# Nanobody design against an excisionase-family DNA-binding domain

The target is an excisionase-family DNA-binding domain from Mycobacteriaceae.

Target sequence: MSENDMVTEQLADTVDESPLHTVPEPPRLYTMEEAADRLRVSREYLYRLRKSGDLIVVKFGRRVLVESAEIDRVIAAARTAA

Starting nanobody binder, numbered sequentially: QVQLVESGGGSVQAGGSLRLSCAASGSTSGRLIMAWFRQAPGKGREGVAVIAGSYMFLDAVKGRFTISQDNAKNTLYLQMNSLKPEDTAMYYCAAAVLNEDTGEYSFDDDNTYWGQGTQVTVSS

All structures and binding effects here come from computation, not measurement.

## Mutant 1

Q: In the model, does Leu98Ile + Tyr105Arg, in the binder's CDR3, tighten or loosen the complex?

A: It loosens it greatly, leaving no reliable pose. Binder Tyr105 had rested against target Ile56 and Val58 and formed backbone hydrogen bonds with Val57 and Lys59, while binder Leu98 only grazed Ile56. Arginine may suit that nonpolar patch poorly, but the two substitutions cannot be separated. The starting design remains the template, meaning the best so far.

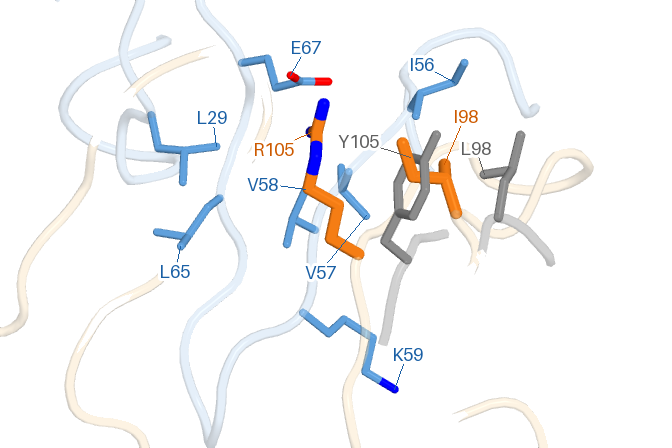
Leu98Ile + Tyr105Arg overlaid on the earlier pose near target Ile56 to Lys59, with old side chains gray, new ones orange and target residues blue. These views use one predicted model apiece and draw its polar contacts as dashes; the description keeps to bonds found in a majority of the models.

## Mutant 2

Q: What is the predicted verdict on Tyr55Pro in CDR2: tighter, looser or the same?

A: Tighter, and this becomes the template. Both residues only brush target Leu29, so contacts do not explain the gain. Proline may stiffen the loop.

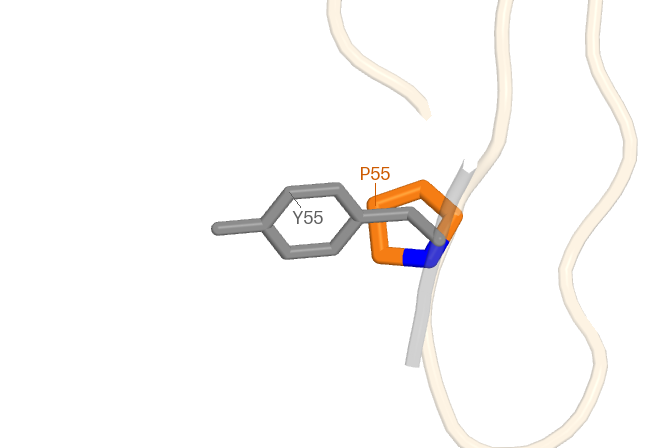
Tyr55Pro, with no target residue close enough to draw.

## Mutant 3

Q: What does Tyr105Gln do to modelled binding?

A: It impairs binding severely, and no dependable pose emerges. Polar glutamine probably cannot replace the ring lying against target Ile56 and Val58.

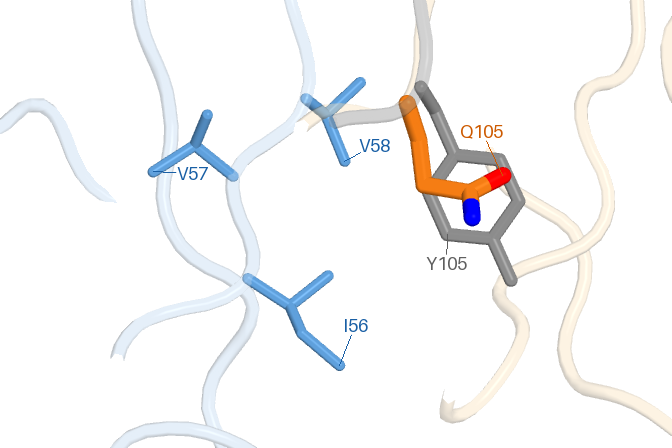
Tyr105Gln beside target Ile56, Val57 and Val58.

## Mutant 4

Q: Does Tyr105His gain or lose predicted affinity relative to the template?

A: It loses a great deal. Histidine keeps the backbone hydrogen bonds and the contact with target Val58, but gives up Ile56. A smaller, more polar ring seems insufficient.

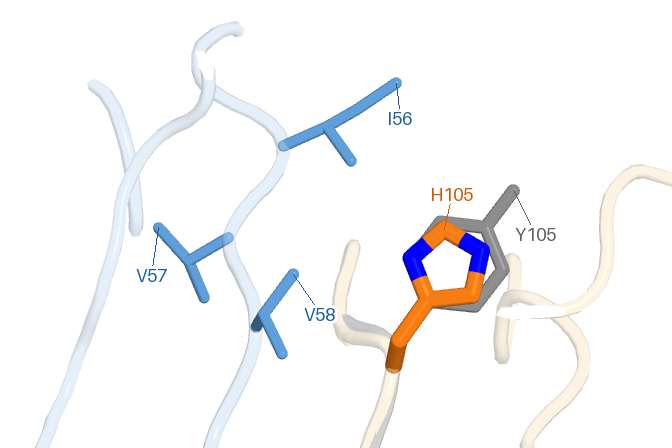
Tyr105His beside target Ile56, Val57 and Val58.

## Mutant 5

Q: What is the likely effect of Met56Tyr in CDR2?

A: A predicted gain in binding, so it is carried forward. Tyrosine preserves methionine's contacts with target Leu29, Arg63 and Leu65 and adds a hydrogen bond to Arg63. That may outweigh binder Asp59 losing its salt bridge to the same arginine.

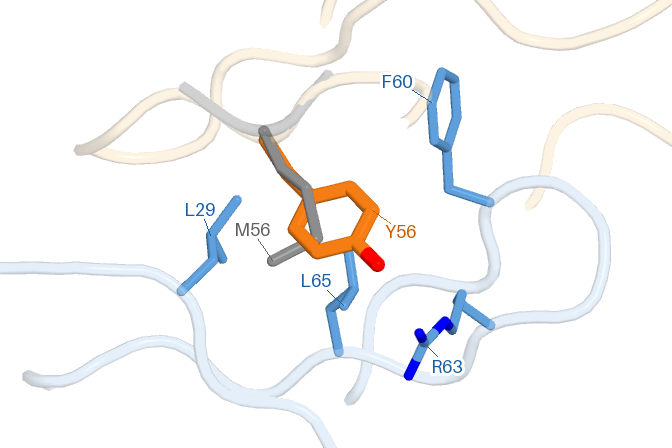
Met56Tyr among target Leu29, Phe60, Arg63 and Leu65.

## Mutant 6

Q: Does Asn111Pro in CDR3 undermine the template's predicted binding?

A: No, it keeps pace, and the template stays. Neither residue touches the target consistently. Elsewhere, binder Leu98 settles against target Ile56, while binder Asp108 loses its salt bridge to target Lys59.

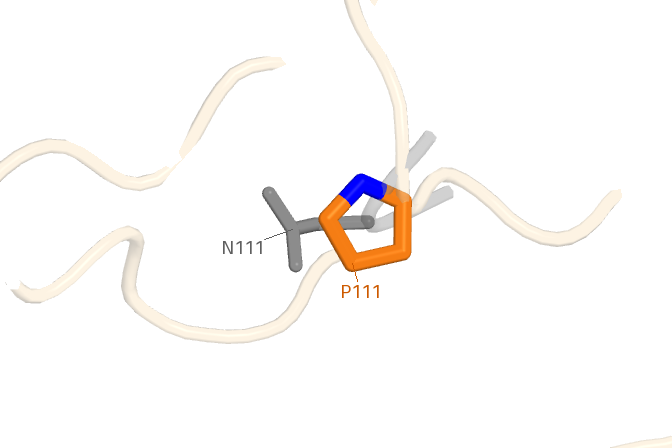
Asn111Pro, with no target residue within drawing range.

## Mutant 7

Q: In the model, does Ser106Asp in CDR3 tighten or loosen the complex?

A: Neither; it is essentially unchanged, and serine stays. Aspartate keeps serine's contact with target Lys59 and adds a salt bridge, but binder Asp108 loses its own bridge to that lysine. One charge pair apparently replaces another.

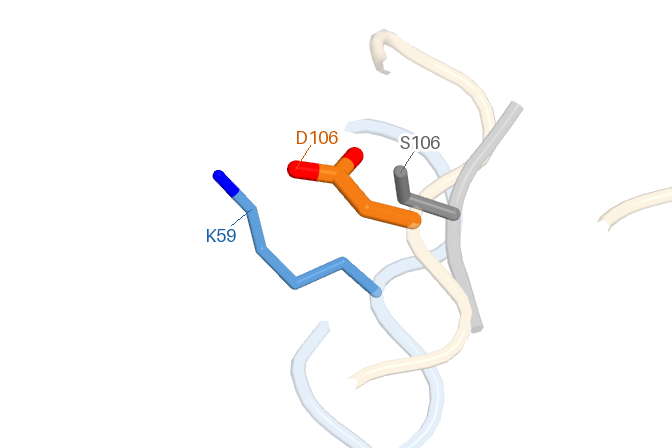
Ser106Asp beside target Lys59.

## Mutant 8

Q: Is predicted binding tighter, looser or the same with Val50Tyr + Phe107Val?

A: Much looser, with no trustworthy pose. Binder Val50 in CDR2 and Phe107 in CDR3 both pressed against target Phe60. Enlarging one and shrinking the other may spoil the fit around that ring, though either could be responsible.

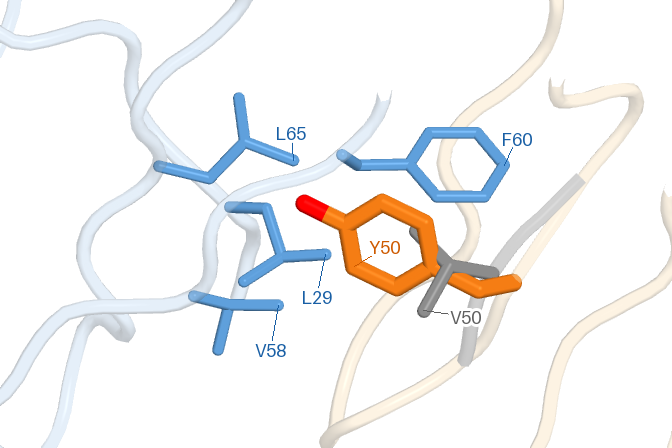
Val50Tyr overlaid on the earlier pose near target Leu29, Val58, Phe60 and Leu65.

## Mutant 9

Q: How does Tyr56Asn affect computed binding?

A: It impairs it. Asparagine still touches target Leu29 and Leu65 and hydrogen-bonds to Arg63, but no longer lies against that arginine. Even the return of binder Asp59's salt bridge does not compensate, suggesting that bulk matters here.

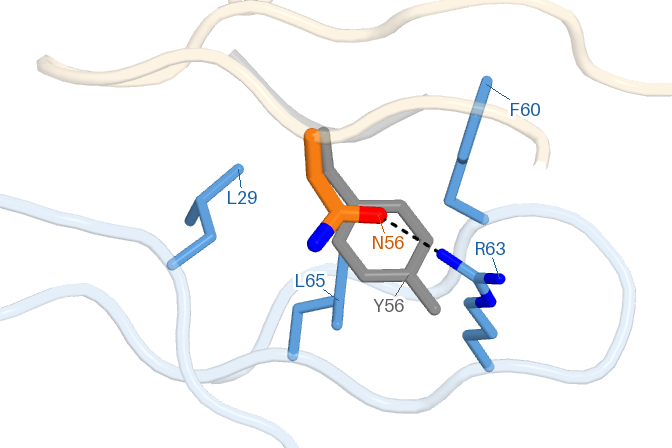
Tyr56Asn among target Leu29, Phe60, Arg63 and Leu65.

## Mutant 10

Q: Does Arg31Ser + Ser106Ala gain or lose predicted affinity?

A: It loses affinity. In CDR1, serine gives up binder Arg31's salt bridge to target Glu67. Binder Ala106 still touches target Lys59, but binder Asp108's bridge to that lysine disappears. The missing charge pairs are plausible causes, though neither substitution is tested alone.

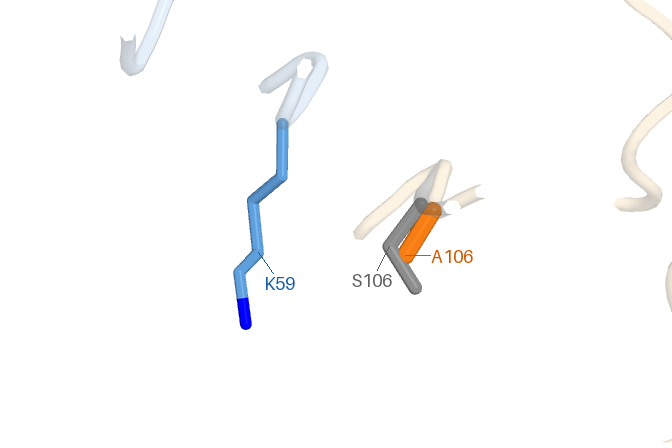
Ser106Ala beside target Lys59.

## Mutant 11

Q: What is Tyr105Met likely to do?

A: The model predicts a large loss in binding. Like histidine, methionine retains the backbone hydrogen bonds and target Val58 but misses Ile56. Hydrophobicity alone seems no substitute for tyrosine's broad ring.

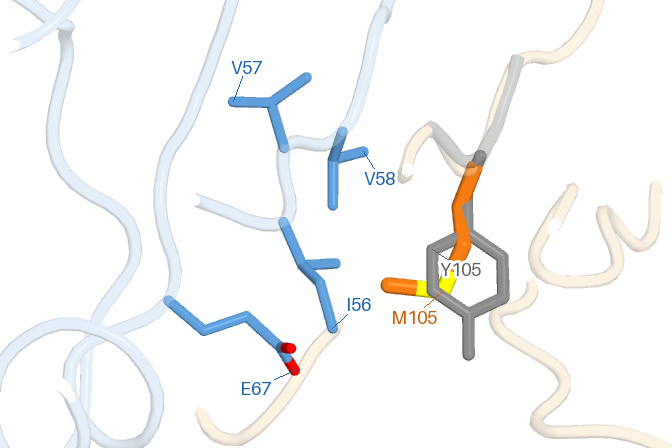
Tyr105Met near target Ile56, Val57, Val58 and Glu67.

## Mutant 12

Q: Does Tyr56Asp + Glu104Tyr undermine the template's modelled binding?

A: Yes, it does. Binder Asp56 forms a salt bridge with target Arg63 but stops lying against it. In CDR3, Tyr104 trades glutamate's salt bridges to target Arg50 and Lys59 for nonpolar contact and a hydrogen bond to Arg50. Lost bulk at one site or lost charge at the other could explain the decline.

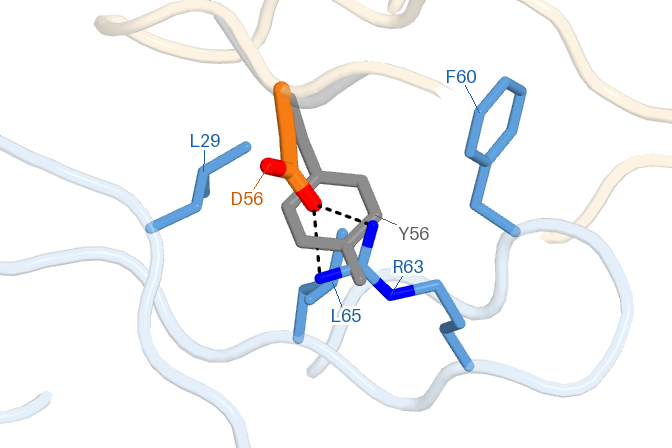
Tyr56Asp among target Leu29, Phe60, Arg63 and Leu65.

## Mutant 13

Q: Does Ala52Pro in CDR2 tighten or loosen the computed complex?

A: It loosens it. Proline keeps alanine's contact with target Leu29 but loses Glu67. Binder Ser54 also drops its hydrogen bond to target Arg28's backbone, and binder Tyr56 leaves Leu29, so proline may distort the loop.

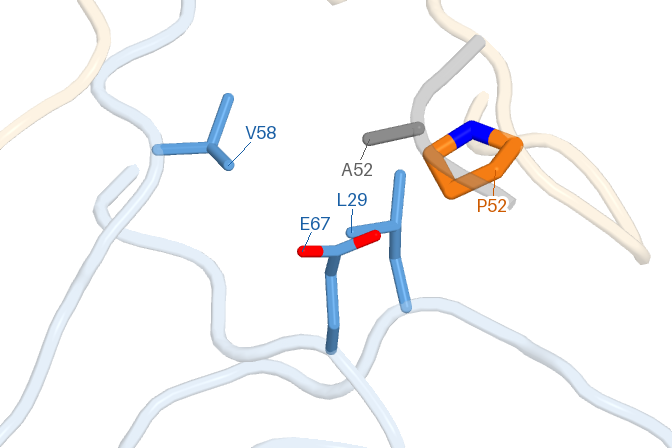
Ala52Pro near target Leu29, Val58 and Glu67.

## Mutant 14

Q: What is the model's verdict on Ile33Met in CDR1: tighter, looser or the same?

A: Far looser. Methionine sits against target Val58, which isoleucine only skims in the template, so the contacts do not account for the loss.

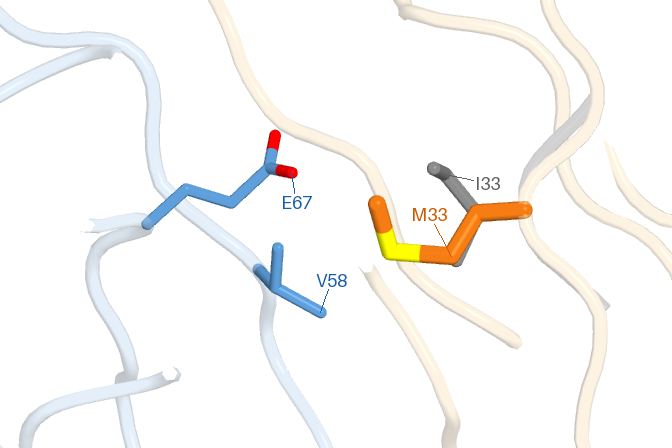
Ile33Met near target Val58 and Glu67.

## Mutant 15

Q: What does Ser54Gly + Gly103Met do to predicted binding?

A: It enhances binding, and both substitutions enter the template. In CDR2, Gly54 gives up serine's hydrogen bonds to the backbone of target Pro27 and Arg28. In CDR3, Met103 exchanges glycine's backbone hydrogen bond with target Val57 for contact with Gly53 and Ile56. The added nonpolar coverage may help, but neither substitution can be credited alone.

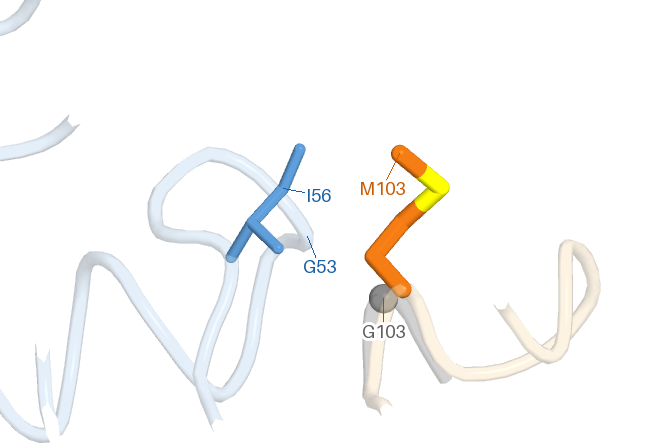
Gly103Met beside target Gly53 and Ile56.

## Mutant 16

Q: Does the reversion Tyr56Met gain or lose predicted affinity?

A: Neither; affinity is about the same, and tyrosine stays. Methionine keeps target Leu29, Arg63 and Leu65 but loses Phe60 and the hydrogen bond to Arg63. Binder Asp59 regains its salt bridge to that arginine, perhaps compensating. Tyrosine's earlier advantage seems to depend on the surrounding sequence.

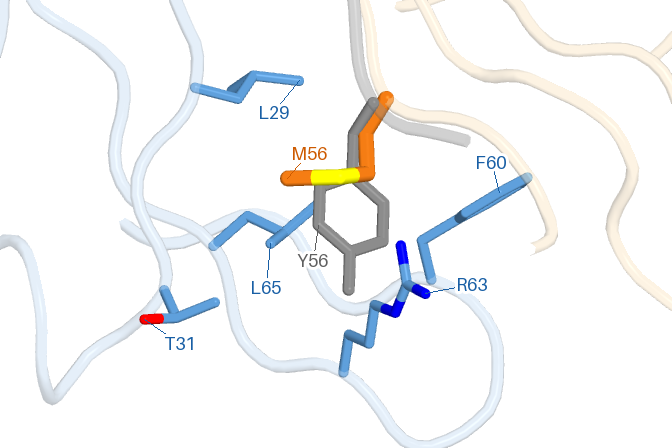
Tyr56Met among target Leu29, Thr31, Phe60, Arg63 and Leu65.

## What this target wants from a binder

The best design is mutant 15, carrying Ser54Gly + Tyr55Pro + Met56Tyr + Gly103Met. It has a confidently modelled interface and is predicted to bind far better than the starting nanobody.

Final sequence: QVQLVESGGGSVQAGGSLRLSCAASGSTSGRLIMAWFRQAPGKGREGVAVIAGGPYFLDAVKGRFTISQDNAKNTLYLQMNSLKPEDTAMYYCAAAVLNEDTMEYSFDDDNTYWGQGTQVTVSS

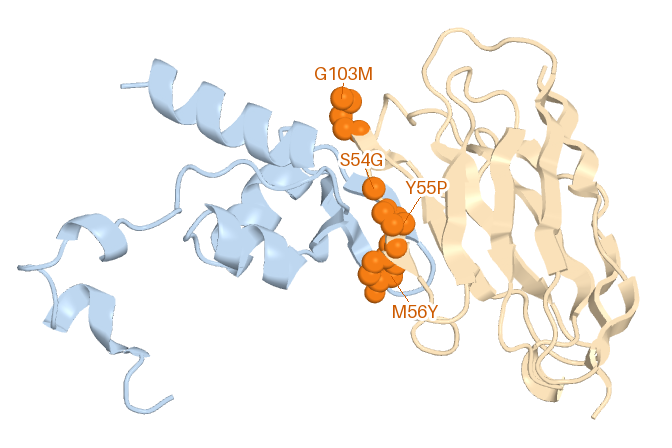
The final complex, with the target pale blue, the binder pale orange and side chains changed from the start as orange spheres.

The predictions favor tyrosine at binder position 105, covering target Ile56 and Val58 while its backbone pairs with Val57 and Lys59. They also favor a hydrophobic cradle for target Phe60, supplied by binder Ala35, Phe37, Val50 and Phe107, and a large side chain, tyrosine or methionine, at binder position 56 against target Leu29, Arg63 and Leu65. Binder Pro55 helps, as does Gly54 together with Met103.

Complementary charges appear worth keeping: binder Arg31 for target Glu67, binder Glu104 for target Arg50 and Lys59, and binder Asp108 for Lys59. A further acid at binder position 106 brings no predicted benefit.

In the binder, the predictions argue against replacing Tyr105, putting small polar residues at 56, proline at 52 or methionine at 33, and combining Val50Tyr with Phe107Val.